Mutations in a minibinder against a bacterial CoA-binding domain-containing protein

The target was a bacterial CoA-binding domain-containing protein, or possibly one domain of it: MAEVQHVDEAFETLKNAKVVAVVGISPKPERPSYYTTEKVVKKGKHKIYLVNPRYAGQEIFGIKVLPSLKDVPEPIDIVNVYRNPAHAEEVIKEALEVGAKAVWFQPGAENLEVIEKYKDKIKIIYNACIGVEAGYL

The starting design was a 66-residue minibinder: QLSQLEKEAIRVLETLIDSGVSEEFMKKLLERTKKKRPKSSEEFYKIFLKVAQKVIRNHQRKDYDQ

In silico complex, binder last:
């Protein structure tokens, strides 16, 4: 099913957020997780946390990569997801466990079946790019 | 709600550009939409958004967990 996400909902979610935790960050500039997150960091409107156990301990954008959402030291407004759809439920469960306000699946990270299961438990954004929305801040 | 669909189309076009999709490829997306013979501007944008979102998803998914 190809449901159109209201652009105002995605933008307002980002505009009202302070803390964004990026899950699935890559240090490779050609990857969507890098170049999209770079746009959000450069905007300077959000506190950004980076999460990926593969790259934990490295620095990207001058920000230390954490191994888990559990290691983020403050409440998370948006969990921004750059993971294969097979991991969508896992990420939502982690977001719920840490009390995040919303999960934002980047294009291609979403799993519609999983989203349907959890849409009443936590706010979910998909079919929108956080970097493009950041351009309108 | 035509203005809302237009906003979403612009967002999708910007996402395609960020993903490195060429102008020529974007023209092909428009032609694919026209071939489905939309009966209104609203239907045109809904079809275009479906097609374009699929392209973005497929293009970016390749790089996840890599």
């Amino acid at each position: 099913m190809a449901e159109v996400q209201h652009v105002d909902e995605a933008f307002e979610t980002l505009k009202n957020a302070k803390v964004v935790a990026v899950v699935g960050i890559s240090p490779k500039p050609e990857r969507p997780s890098y170049y999209t997150t770079e746009k959000v960091v450069k905007k300077g409107k959000h506190k950004i946390y980076l999460v990926n156990p593969r790259y934990a301990g490295q620095e990207i954008f001058g920000i230390k990569v954490l191994p888990s959402l559990k290691d983020v030291p403050e409440p998370i407004d948006i969990v921004n997801v750059y993971r294969n759809p097979a991991h969508a439920e896992e990420v939502i469960k982690e977001a719920l466990e840490v009390g995040a306000k919303a999960v934002w699946f980047q294009p291609g990270a979403e799993n519609l079946e999983v989203i349907e299961k959890y849409k009443d438990k936590i706010k979910i954004i998909y079919n929108a790019c956080i970097g493009v929305e950041a351009g309108y801040l | 709600q035509l203005s809302q669909l237009e906003k979403e189309a612009i967002r999708v076009l910007e996402t395609l550009i960020d993903s490195g999709v060429s102008e020529e490829f974007m023209k092909k997306l428009l032609e694919r939409t026209k071939k489905k013979r939309p009966k209104s501007s609203e239907e045109f944008y809904k079809i275009f958004l479906k097609v374009a979102q699929k392209v973005i998803r497929n293009h970016q998914r390749k790089d996840y967990d890599q």

All structures and binding effects described here were predicted by a model, and none was measured experimentally.

Round 1 introduced D18F, M26I and D63F into the binder, which became more likely to bind, by the model. On helix 1, D18 had formed a salt bridge with target K39, whereas F18 lay against target Y35, T36, K39, C129 and V132. F63 kept the contacts with target R31 and P32, and I26 made no lasting target contact. Covering a largely nonpolar patch with F18 may have helped, although no mutation was tested alone. This design became the running best.

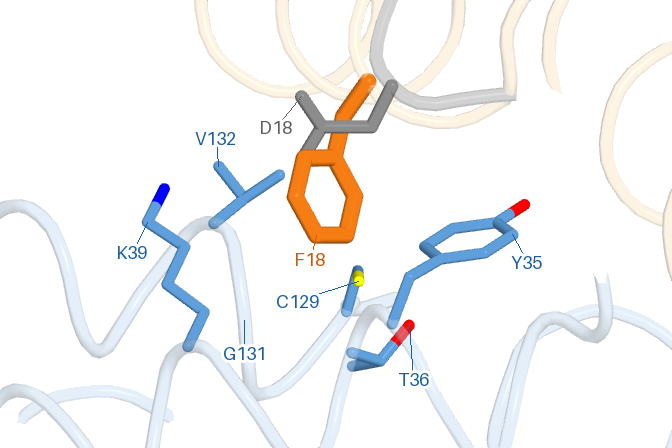
D18F is shown with the old side chain in gray, the new one in orange, and target residues including Y35, K39 and V132 in blue. These views use one predicted model apiece and draw its polar contacts as dashes; a bond that most other predictions lack is treated as absent in the text.

Round 2 added E8A and R57A to the running best, leaving expected binding about the same, and neither was kept. The alanines gave up most contact with target V4, V7, P107 and G108, along with the R57 salt bridge to target E110, which suggested that these interactions were dispensable.

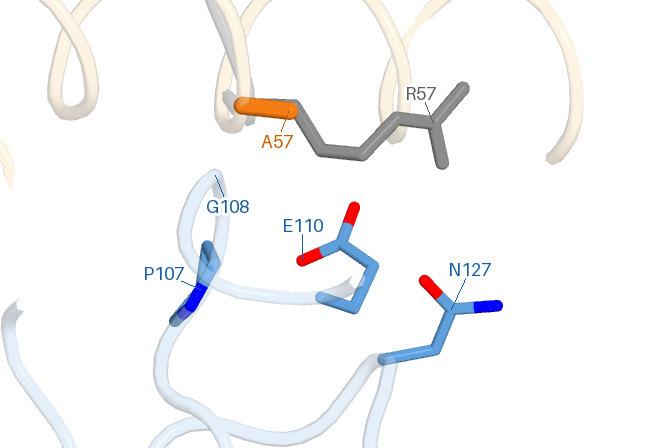
R57A is shown beside target P107, G108 and E110.

In round 3, Q53L, R61H and Y64F gave a binder expected to be weaker. Lacking the hydroxyl, loop residue F64 lost the hydrogen bond to the target P107 backbone, and L53 lost the one to the target N127 backbone. Binder D65 also lost its bonds to target R83 and N84. These losses may have outweighed H61's hydrogen bond to target G108.

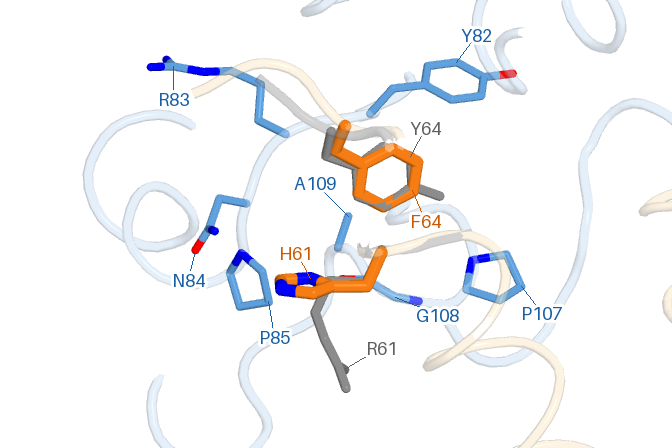
Y64F and R61H are shown with target R83, P85, P107 and G108.

Round 4 tried K7M, F18Y and S19E, and the model rated binding far less likely. M7 could not keep the salt bridge to target D8, and Y18 lost contact with target V132. New hydrogen bonds from Y18 and E19 to target Y35 apparently did not compensate.

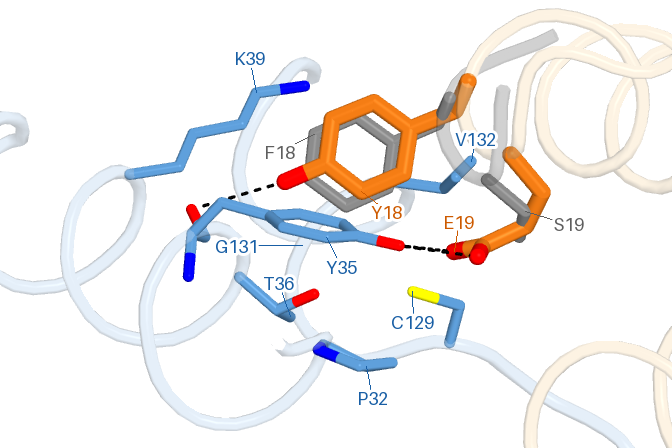
F18Y and S19E are shown near target Y35, K39 and V132.

With R11F and R57Q, round 5 produced a design expected to be a much weaker binder. On helix 1, F11 reached target V132 but forfeited the salt bridge to target E133. Q57 traded its predecessor's salt bridge for hydrogen bonds to target E110 and N127. Since removing R57 had been tolerated, losing R11 seemed the likelier cause.

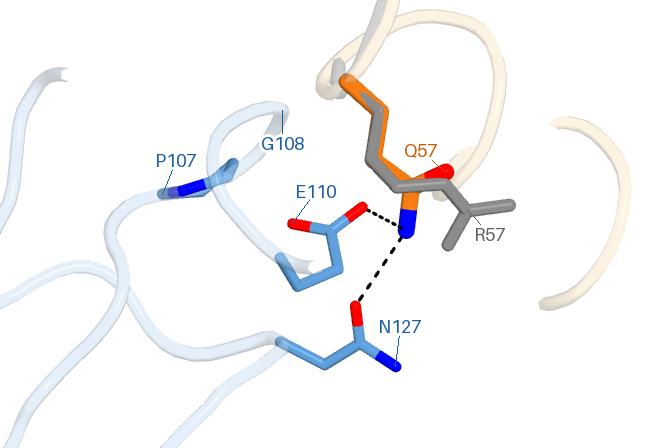
R57Q is shown with target G108, E110 and N127.

Round 6 paired E14F with I56Y, making binding far less likely, by the model. E14 had hydrogen-bonded to target Y136, which F14 only grazed, while Y56 still touched target P107. Binder K7, F18 and Q53 also lost interactions, suggesting that the larger rings disturbed the fit of helices 1 and 3.

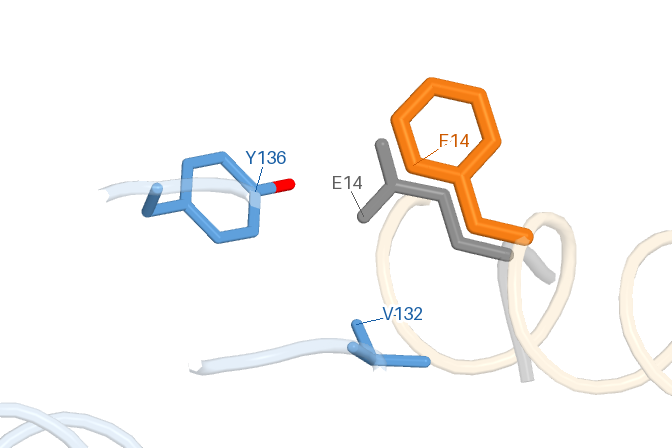
E14F is shown beside target V132 and Y136.

Q60N and R61Q, in round 7, left the modelled likelihood of binding essentially unchanged. These helix 3 residues preserved the contacts with target P32 and P85 and hydrogen-bonded to the target backbone at P107 and G108. Shorter amides seemed adequate here, but the round 1 design remained the running best.

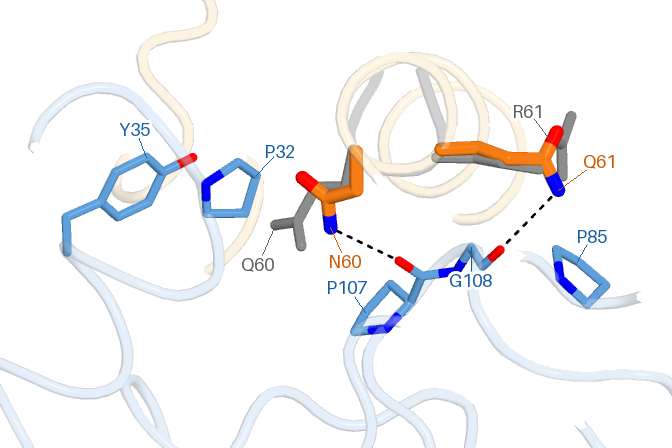
Q60N and R61Q are shown with target P32, P85, P107 and G108.

Round 8 combined E14D, F63L and D65N, and a far weaker binder was expected. D14 still bonded to target Y136, but L63 lost target R31. Neutral N65 exchanged the salt bridge to target R83 and the backbone bond to target N84 for a hydrogen bond to target R31, possibly loosening the binder's tail.

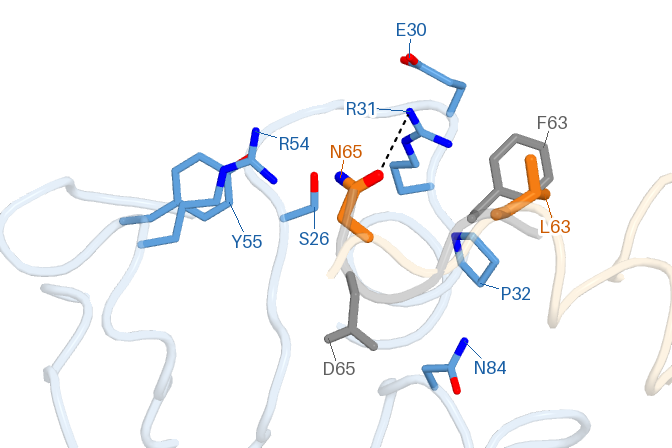
D65N and F63L are shown near target R31, P32 and N84.

After E8R, R57H and R61D in round 9, the design was much less likely to bind, by the model. R8 gained a hydrogen bond to the target E3 backbone, but H57 had no stable partner and D61 left target P85 and G108. Further losses at binder Q53, Q60 and F63 suggested that helix 3 had shifted.

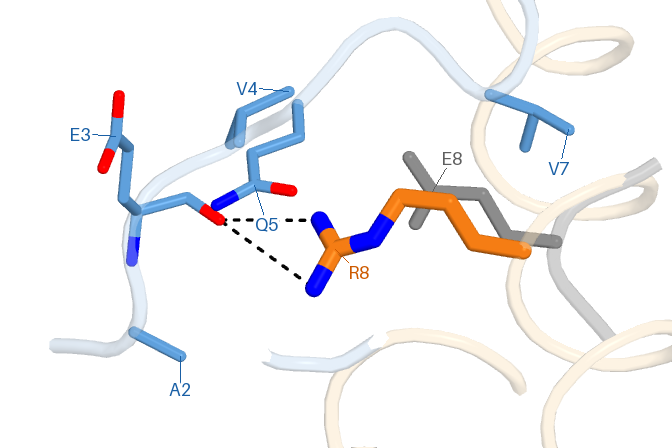
E8R is shown beside target E3, V4 and V7.

Round 10 tested I10Y, S19I and R61F, with little effect on expected binding, and they were not retained. Y10 and I19 had little or no contact with the target, so their nonpolar surfaces probably went unused. F61 stayed against target P85 but lost target G108.

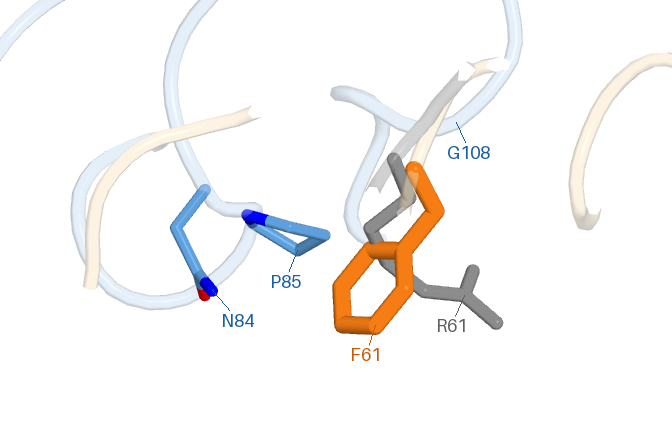
R61F is shown with target N84, P85 and G108.

In round 11, S19W and Y64M lowered the modelled likelihood of binding. W19 reached target Y35 and P107, but M64 lost both the contact and the backbone hydrogen bond with target P107. As in round 3, the result was consistent with a role for the tyrosine hydroxyl, although other helix 3 contacts changed too.

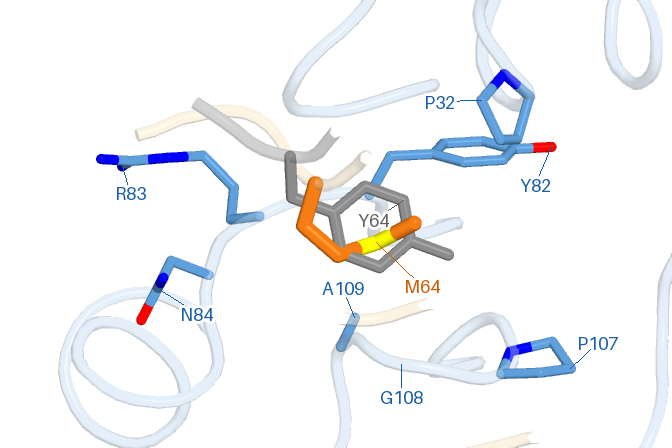
Y64M is shown among target Y82, R83, P107 and A109.

Round 12 introduced R57L and D65E, yielding a binder expected to be much weaker. L57 could not pair with target E110, and binder Q53 lost target N127. E65 kept its charge but moved from target R83 and N84 to target R54 and Y55, so side-chain length may have mattered as well as charge.

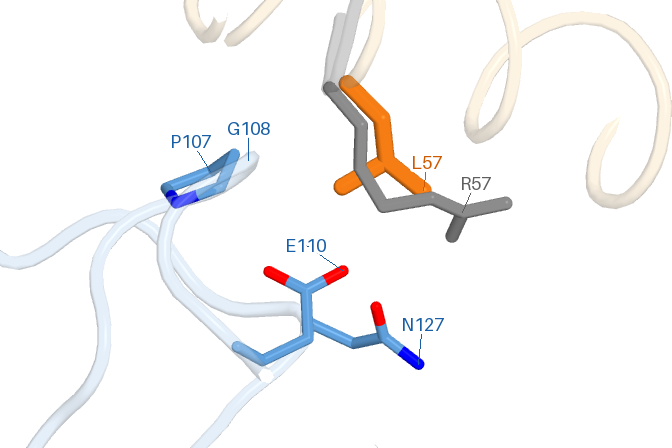
R57L is shown beside target P107, G108 and E110.

Round 13 introduced Q53W and R57G, yielding a binder expected to be stronger. On helix 3, W53 replaced a hydrogen bond to the target N127 backbone with broader contact across target P107, N127 and A128. G57 lost the salt bridge to target E110 but may have made room for the indole, though the two effects were not separated. This design became the running best.

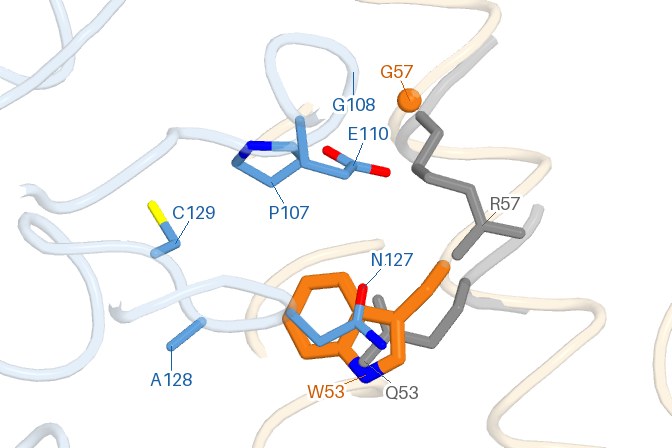
R57G and Q53W are shown with target P107, E110, N127 and A128.

E8A, K50Q and H59N followed in round 14 and left the design about as likely to bind, by the model, so the running best stood. A8 lost target H6 but kept target V7, and binder positions 50 and 59 had no persistent target contact before or after. Binder D65 switched its salt bridge from target R83 to R54 while staying bonded to target N84.

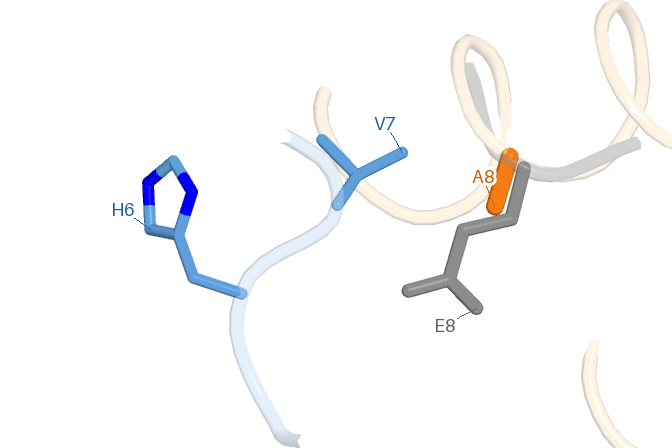
E8A is shown beside target H6 and V7.

In round 15, E8A, W53F and D65N made binding less likely, by the model. The smaller F53 ring touched target N127 but no longer P107 or A128, and N65 lost the bonds to target R83 and N84. Either could have been responsible, as E8A had been tolerated before.

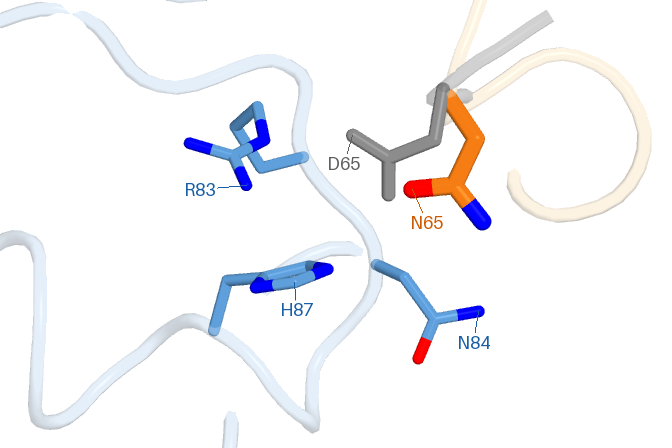
D65N is shown with target R83, N84 and H87.

Round 16 brought K7Y, E14F and G57H, and the expected result was a far weaker binder. Y7 and F14 remained against the target but lost the salt bridge to target D8 and the hydrogen bond to target Y136, respectively. H57 bonded to target E110 and N127, apparently without offsetting those polar losses on helix 1.

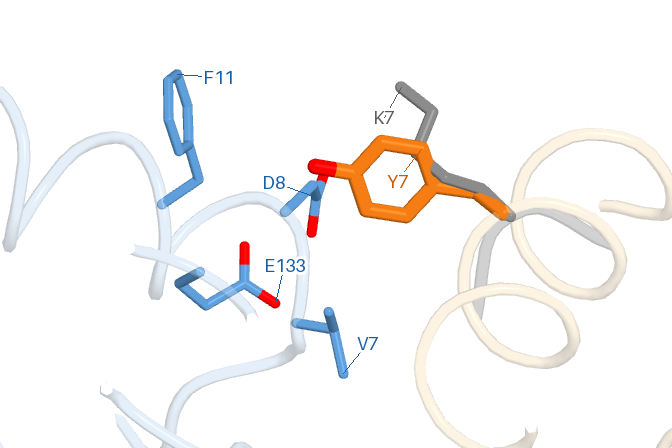
K7Y is shown near target V7, D8 and F11.

Round 17 tried E8A and E14D, which scarcely changed expected binding and were not kept. A8 still touched target V7, while D14 preserved the hydrogen bond to target Y136 and contacted target V132. Either acid seemed to serve, which pointed to F63L or D65N as the problem in round 8.

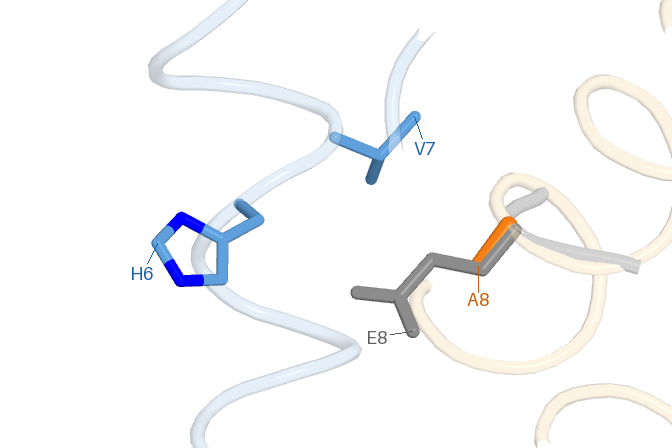
E8A is shown with target H6 and V7.

With Q4H, F18S and Y64A in round 18, the model judged binding far less likely. S18 only brushed the patch around target Y35 and V132, and A64 lost target Y82, R83 and P107 to A109. Removing both rings probably cost more than H4's new hydrogen bond to target D8 returned.

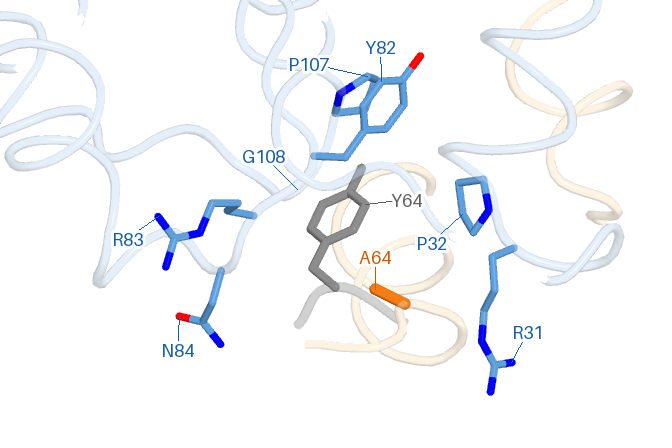
Y64A is shown among target P32, Y82, R83 and P107.

The best design overall came from round 13, carried D18F, M26I, Q53W, R57G and D63F, and was expected to be a far stronger binder than the start, with a confidently predicted interface: QLSQLEKEAIRVLETLIFSGVSEEFIKKLLERTKKKRPKSSEEFYKIFLKVAWKVIGNHQRKFYDQ

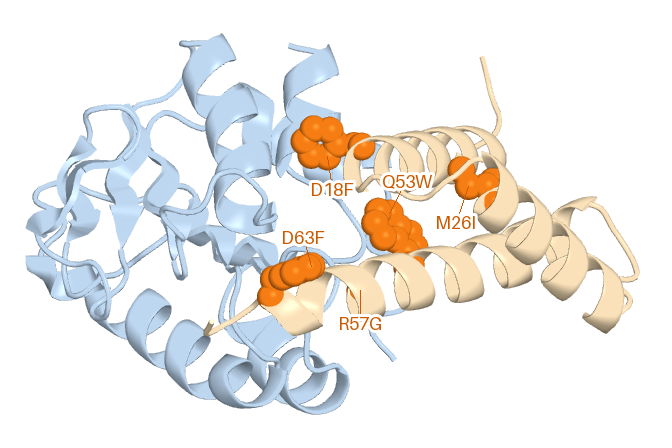
The final complex is shown with the target in pale blue, the binder in pale orange and the side chains that differ from the start as orange spheres.

The predictions favored aromatic side chains at binder positions 18, 53 and 64: phenylalanine on the target patch around Y35, C129 and V132, tryptophan (introduced with G57) across target P107, N127 and A128, and tyrosine bonded to the target P107 backbone. They also favored matched polar groups, with binder K7 and R11 facing target D8 and E133, an acid at position 14 facing target Y136, and aspartate at position 65 beside target R83 and N84. Binder positions 8, 60 and 61 tolerated some substitutions. Because mutations came in groups, the individual preferences remained inferences. The changes to avoid appeared to be replacing the charges at 7, 11 or 14 with hydrophobic groups, making position 18 polar, shrinking W53, and substituting Y64 or D65.